# A minibinder on the sheet of an enterococcal acetyltransferase

The starting design was a 75-residue minibinder that laid helices and a pair of strands against several β-strands of its target, the [ribosomal protein bS18]-alanine N-acetyltransferase of Enterococcus.

Target sequence: MIKDKNNFTTDILSEILFQIADVSYPNGSPWSKVQWETDLELPHSFYFIDEQADKVVGFLACHLVVDEIEIMQVAVHPAQQKQGIAQQLLEQLASFAREKAAASIFLEVRESNQAAKKAYQKSGFEAIGVRKKYYHAPVEDAIIMLKKVR

Starting binder sequence: MTLEELRKKLPAEIRFFFSGFLLEKGILTVDENVKAHFKKVSEEKAKEYAKEFYEFLKEEGFEINENLAEIFRKA

Folding the sequences together gives this model.
Amino acid sequence: MIKDKNNFTTDILSEILFQIADVSYPNGSPWSKVQWETDLELPHSFYFIDEQADKVVGFLACHLVVDEIEIMQVAVHPAQQKQGIAQQLLEQLASFAREKAAASIFLEVRESNQAAKKAYQKSGFEAIGVRKKYYHAPVEDAIIMLKKVR
Amino acid sequence: MTLEELRKKLPAEIRFFFSGFLLEKGILTVDENVKAHFKKVSEEKAKEYAKEFYEFLKEEGFEINENLAEIFRKA
């Protein structure tokens, strides 16, 4: 079942999101627990949280500003991968984008991350730009990818 | 030109970051109903913000092509 951030207290949810991200990304959670708390409190942040049997198994975090959506984070617990959860979260986001009359969805990804780029391309994203030296440890360019909604 | 009009002229890969910049400045706000609001500022102040954002793009490693540079020259 997909739930939003209002189904949780910020304190509990920030810990859950941190733990899932920490085990799902190669270098651990990109945000600290405090950064998760800060983002959860933004009026323009939206979360799609897949909870199964009272356990969060994956999530997508995004920002909607005017008519544009940026994906901030997508994570699926390693034990639940290969079940299409990330694709389902992206489909839920696309449905939400249409409901909100958003024009497009954006993201940034490491230039070297071929698996993520391929997965986003399969979901209709295209590379549209580069942000040089955006990532650190190691220093690396970010590829800006866009999916048109309208 | 207003900052809202400038935003609409920007290419997609830049427009989103301009929105974030305007949020940081308090020019753009989002209410509880997720409606976006642009604060009215003087033409002179709008030019100052546009210039500041253009410098941000250069400092943050965005590629600036001639079309993008021309948009900011007119702003």
């Amino acid at each position: 079942m997909i739930k939003d951030k209002n189904n949780f207290t910020t304190d509990i949810l920030s810990e859950i999101l941190f733990q899932i991200a920490d085990v799902s990304y190669p270098n651990g959670s990109p945000w600290s627990k405090v950064q998760w708390e800060t983002d959860l409190e933004l009026p323009h942040s939206f979360y799609f949280i897949d909870e199964q049997a009272d356990k969060v198994v994956g999530f997508l975090a995004c920002h909607l500003v005017v008519d544009e959506i940026e994906i901030m984070q997508v994570a699926v617990h390693p034990a639940q991968q290969k079940q299409g959860i990330a694709q389902q979260l992206l489909e839920q986001l696309a449905s939400f984008a249409r409901e909100k009359a958003a024009a497009s969805i954006f993201l940034e990804v490491r230039e070297s991350n071929q698996a993520a780029k391929k997965a986003y391309q399969k979901s209709g994203f295209e590379a549209i730009g580069v942000r040089k030296k955006y990532y650190h440890a190691p220093v690396e360019d970010a590829i800006i990818m866009l999916k048109k909604v309208r | 030109m207003t900052l809202e009009e400038l935003r609409k002229k920007l290419p997609a890969e830049i427009r989103f970051f301009f929105s974030g910049f305007l949020l940081e400045k308090g020019i753009l706000t989002v209410d509880e109903n997720v409606k976006a609001h642009f604060k009215k500022v003087s033409e002179e102040k709008a030019k100052e913000y546009a210039k500041e954002f253009y410098e941000f793009l250069k400092e943050e490693g965005f590629e600036i092509n001639e079309n993008l540079a021309e948009i900011f020259r007119k702003a």

All structures here were predicted, and every verdict on binding was computed from their interfaces rather than measured.

The binder's second helix occupied the middle of the site, setting Ala12, Glu13, Phe16 and Phe17 against a target surface that included Glu68, Glu70, Phe106, Ile128 and Ile144. On one side, the binder's strands covered target His44, Phe46, Leu64 and Val66, while binder Arg7 paired with target Asp67 and Glu68. On the other, binder Glu60 and Phe62 met target Arg131.

## Charged partners around target Arg131 and Glu70

Following E60I, in the third helix, the binder was predicted to bind about as strongly as before. Glu60 had formed a salt bridge with target Arg131, whereas isoleucine only grazed that residue and Val130, and binder Phe62 also lost its packing on the arginine. The salt bridge seemed dispensable, as exposed ion pairs often are. The starting sequence remained the working design, the base for each new candidate.

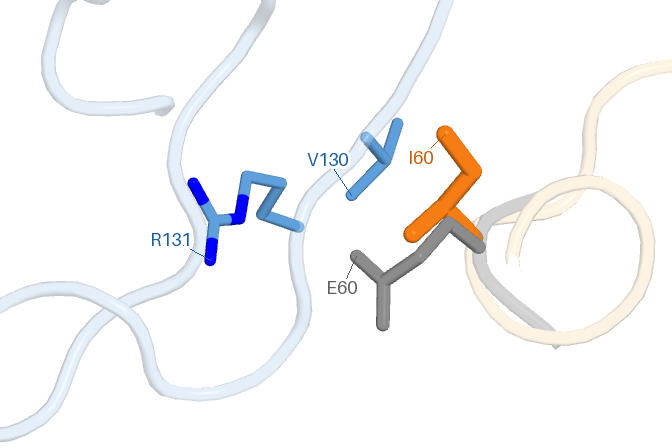
E60I beside target Val130 and Arg131, with the old binder laid onto the new pose, the old side chain gray, the new one orange and target residues blue. Throughout, dashed lines are the polar contacts of just the one model drawn; the text follows the consensus of the predictions, so the two can differ.

The computed estimate was that F16R, in the second helix, left binding essentially unchanged. Phe16 had rested on target Glu68 and Glu70, with a backbone hydrogen bond to Glu68. Arginine gave up that bond, packed against target Glu70 and Phe106, and formed salt bridges with Glu70 and Glu108. The cost of stripping water from these charges may have cancelled their attraction, and phenylalanine stayed.

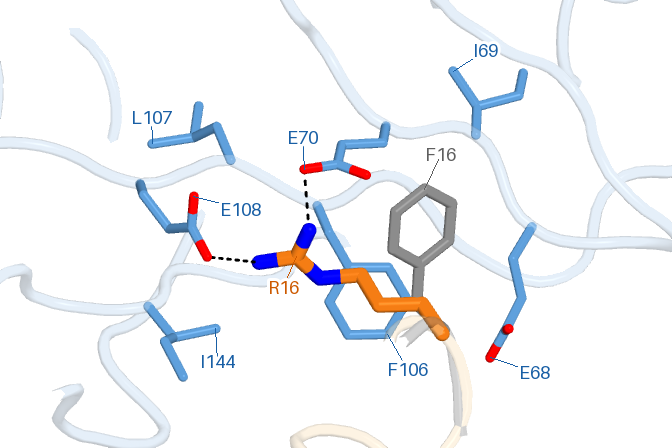
F16R among target residues including Glu68, Glu70, Phe106 and Glu108.

E60K was worth a look, because it impaired predicted binding. With the glutamate that paired with target Arg131 replaced by lysine, the binder could not be placed reliably. Since isoleucine had removed the same salt bridge harmlessly, repulsion between lysine and arginine was the likelier cause. The candidate was dropped.

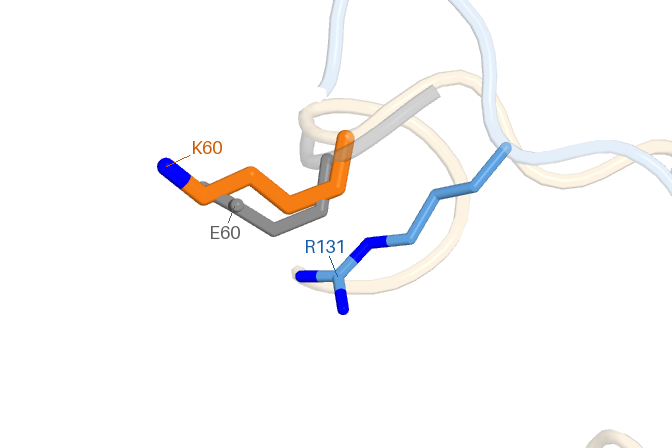
E60K and target Arg131.

## The binder's first strand

The V30Y variant's modelled affinity sank below that of the working design. Val30 had sat against target His44, and the tyrosine candidate yielded no trustworthy arrangement of the complex. A large aromatic ring may not have fitted where a compact side chain had, so valine was retained.

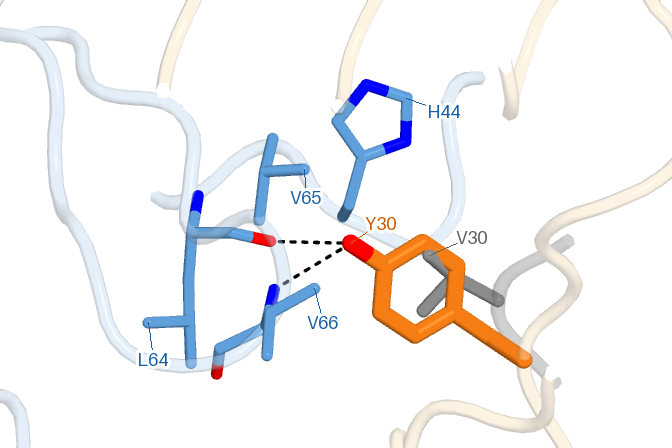
V30Y with target His44, Leu64, Val65 and Val66.

L28H was likely a setback for predicted binding. Leu28 had covered target Val66, an aliphatic pairing that shields both groups from water. With histidine, the binder's position became uncertain. The polar ring was plausibly a poor partner for valine, and it was not adopted.

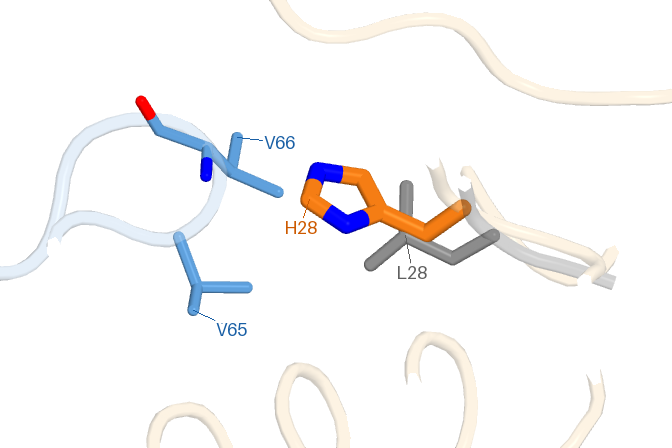
L28H next to target Val65 and Val66.

## The flanks at target Arg131 and Phe46

Computed affinity following E60F turned out higher. The third helix exchanged its salt bridge to target Arg131 for a phenyl ring packed against the same residue, while binder Phe62 relinquished its own packing there. An aromatic face can lie along an arginine and attract its positive charge, which could explain why phenylalanine helped where isoleucine was neutral and lysine harmful. E60F entered the working design.

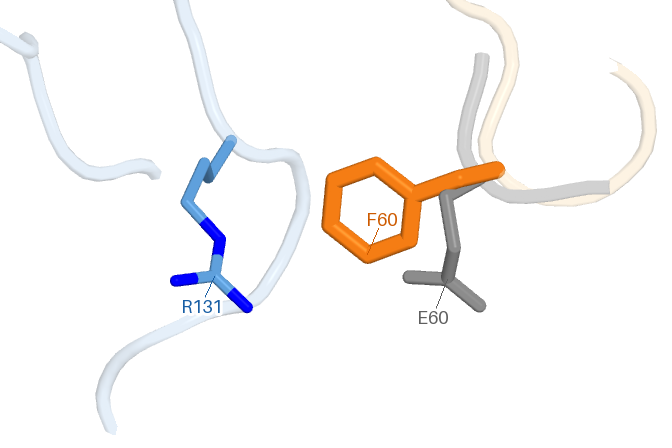
E60F at target Arg131, with the old binder superposed on the new pose.

Following V34I, in the second strand, the binder was expected to bind far more weakly. Val34 had nestled among target His44, Phe46 and Leu64, but the isoleucine candidate had no dependable binding mode. So large a penalty for one added methylene group suggested a recess with little spare room. Valine was kept.

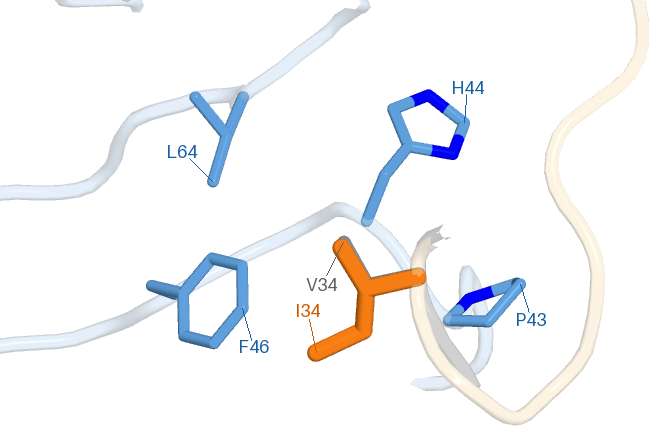
V34I with target Pro43, His44, Phe46 and Leu64.

## The central helix and the binder's loops

The prediction for F17L, in the second helix, was that binding stayed about the same. Phe17 had pressed on target Arg131 and Ile144, while leucine merely brushed Arg131. Neighbouring binder Phe16 moved its packing from target Glu70 to Ile144, perhaps making up for the missing ring. The substitution was not carried forward.

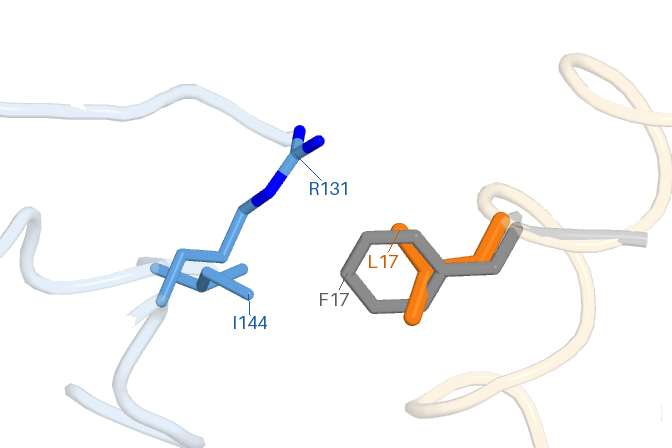
F17L near target Arg131 and Ile144.

E32R merited a look, because it hardly moved predicted binding. This residue lay in the loop between the binder's strands, where glutamate and arginine alike made only glancing contact with target Pro43. Charge apparently mattered little at this peripheral spot, and Glu32 remained.

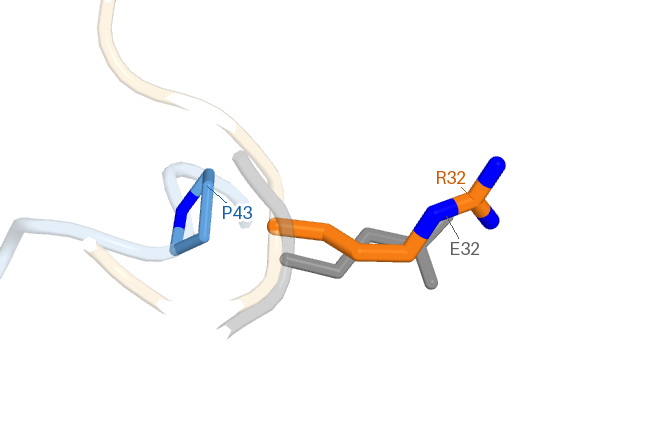
E32R beside target Pro43.

The A12L variant's predicted affinity rose above that of the working design. Ala12, in the second helix, had scarcely reached target Glu68 and Phe106. Leucine extended to pack against target Lys148, and binder Arg15 gained a salt bridge with target Asp67. Lysine offers a hydrocarbon stem beneath its charged tip, so the longer side chain probably found nonpolar surface that alanine had left unused. A12L joined E60F in the working design.

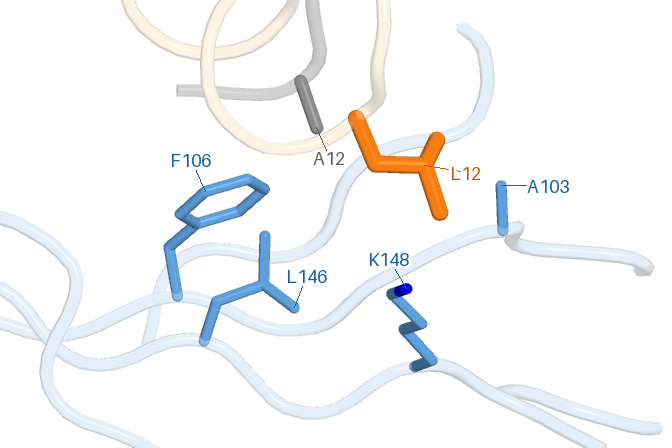
A12L with target Ala103, Phe106, Leu146 and Lys148.

F62V, in the loop after the third helix, was likely a step backward for modelled binding. By this stage Phe62 only skimmed target Ile128, and valine made no persistent contact with the target. Elsewhere, binder Arg15 gained packing on target Glu68, while binder Phe38 lost its hold on target Val66. The small local change did not readily explain the result, although the ring may have helped support the binder's fold. Phe62 was retained.

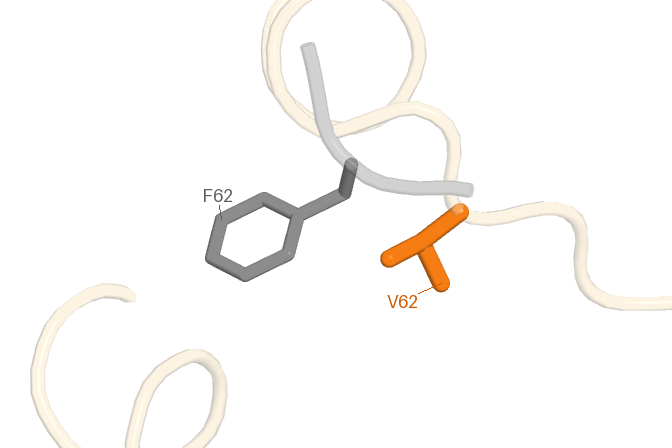
F62V, with the old binder laid onto the new pose and no target residue near enough to draw.

Predicted affinity following F16Y turned out roughly unchanged. Like the phenylalanine in this second-helix position, tyrosine made the backbone hydrogen bond to target Glu68 and lay against Phe106 and Ile144. Packing on target Glu70 gave way to hydrogen bonds with Glu70 and Glu108. As with arginine, the new polar interactions may only have repaid those lost with water, and the working design stood.

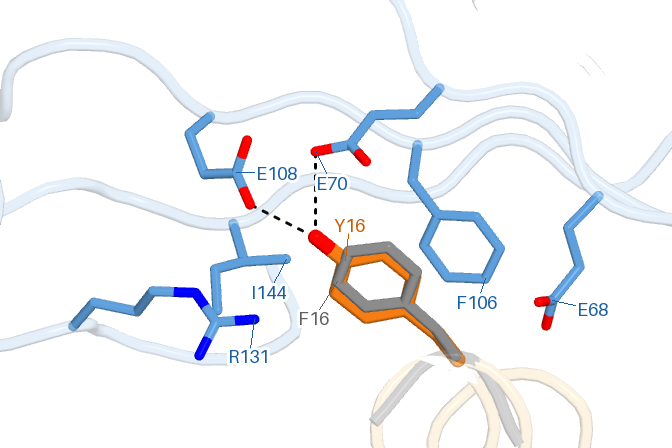
F16Y among target Glu68, Glu70, Phe106, Glu108, Arg131 and Ile144.

## Along target Val65, Val66 and Glu68

Following L28H, now made in the design carrying A12L/E60F, the binder was predicted to bind much more weakly. Leu28 of the first strand had come to cover both target Val65 and Val66, and histidine again left the complex without a reliable geometry. The same direction of effect in both backgrounds argued that this patch needed a nonpolar partner. Leucine stayed.

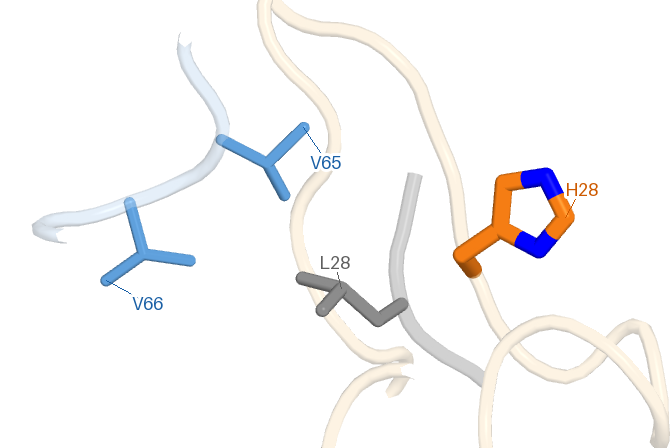
L28H at target Val65 and Val66, with the variant laid onto the earlier design's pose.

The computed expectation was that S19L, in the second helix, greatly weakened binding. Ser19 had hydrogen-bonded to target Glu68. Leucine instead packed against target Val65, Val66 and Glu68, but the binder shifted, losing the salt bridge from its Arg15 to target Asp67 and the contact of its Leu28 with target Val65. The bulkier residue seemed to act as a wedge, making its own contacts at the expense of others. It was rejected.

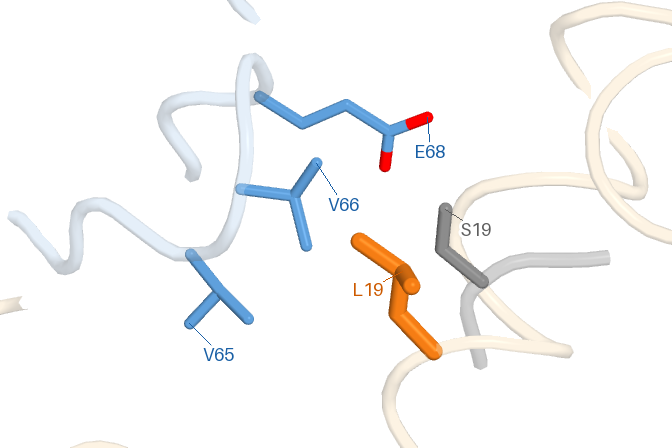
S19L with target Val65, Val66 and Glu68.

F16I deserved a look, because it improved predicted binding. Isoleucine preserved the second helix's backbone hydrogen bond to target Glu68 and its contact with Phe106, but traded packing on target Glu70 and Ile144 for Glu68 and Leu146. Binder Leu12 also gained contact with target Ala103. Phenylalanine, tyrosine and arginine had all reached toward Glu70 with similar results, so a shorter, branched side chain may have seated the helix better on the nonpolar part of the sheet. The working design became A12L/F16I/E60F.

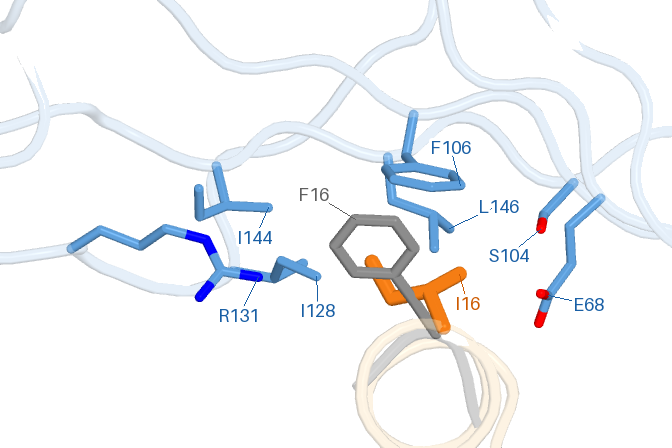
F16I amid target residues including Glu68, Phe106, Ile144 and Leu146.

## The binder's strand pair, from target Pro43 to Val66

The V34S variant's expected affinity fell below that of the working design. Serine made a hydrogen bond from the second strand to the backbone of target Pro43, but surrendered valine's packing on target His44, Phe46 and Leu64. That bond apparently could not replace the buried nonpolar surface. Together with V34I, this pointed to a site selective for both size and hydrophobicity, and valine was kept.

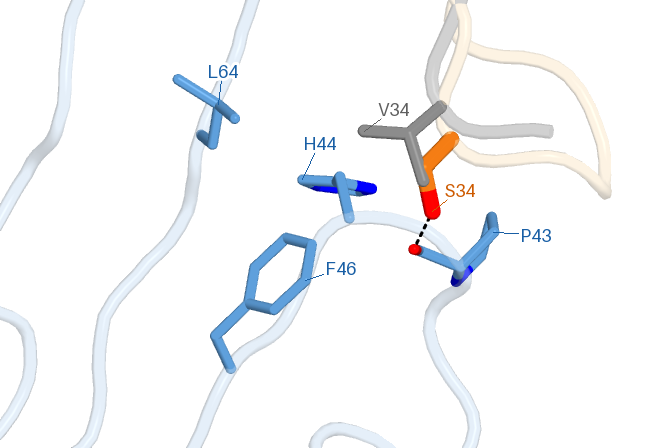
V34S with target Pro43, His44, Phe46 and Leu64.

D31G, at the end of the first strand, was likely a major setback for computed binding. Asp31 had only grazed target Pro43, and glycine had no lasting target contact. Yet the binder moved, so that its Phe17 left target Arg131 and Ile144 and its Leu23 left target Val65. Such distant losses suggested that aspartate helped shape the adjoining turn, which flexible glycine may have loosened. The candidate was discarded.

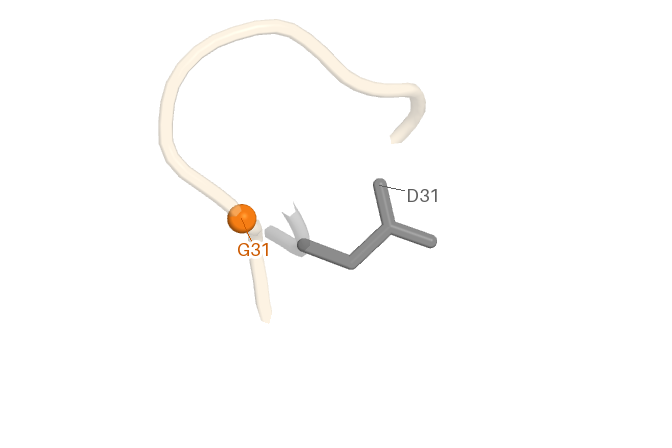
D31G, with the old binder superposed on the new pose and no target residue close enough to show.

Modelled affinity following A36V turned out far lower. Both alanine and valine at this second-strand position touched target Val66. With valine, however, binder Val34 lost its packing on target His44 and Leu64, and binder Phe60 lost contact with target Val130. The extra methyl groups probably propped the strand away from a surface that alanine had let it approach closely. Ala36 was retained.

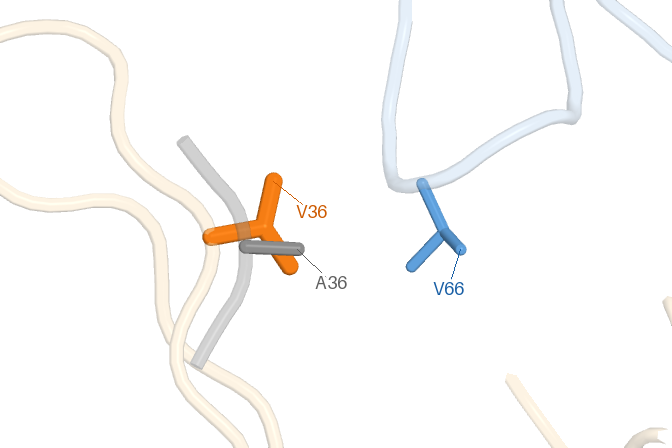
A36V against target Val66.

## The interface as a whole

The best design overall was A12L/F16I/E60F. It was predicted to bind far better than the starting design, and its interface was modelled with confidence.

Final binder sequence: MTLEELRKKLPLEIRIFFSGFLLEKGILTVDENVKAHFKKVSEEKAKEYAKEFYEFLKEFGFEINENLAEIFRKA

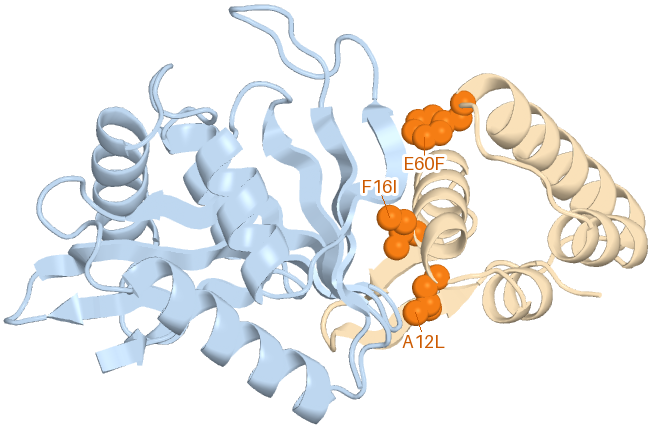
The whole final complex, with the target pale blue, the binder pale orange and the side chains changed by A12L/F16I/E60F shown as orange spheres.

On the central helix, the predictions favored aliphatic side chains: leucine at binder position 12, reaching target Ala103 and Lys148, and isoleucine at 16, over target Phe106 and Leu146. Engaging target Glu70 and Glu108 with polar groups from position 16 brought no gain. Binder position 17 accepted phenylalanine or leucine, while 19 did better with a small hydrogen-bonding partner for target Glu68. Target Arg131 was best served by an aromatic ring at binder position 60. Salt bridges from binder Arg7, Glu13 and Arg15 bordered this packing, though their importance went untested.

On the binder's strands, the predictions favored a close nonpolar fit, with Leu28 over target Val65 and Val66, Val30 against target His44, Val34 among target His44, Phe46 and Leu64, and small Ala36 sharing target Val66 with binder Phe38. They disfavored added bulk at binder positions 19, 30, 34 and 36, polar replacements at 28 and 34, and a positive charge at 60. They also favored keeping binder Asp31 and Phe62, which hardly touched the target but whose replacement disturbed contacts elsewhere in the interface.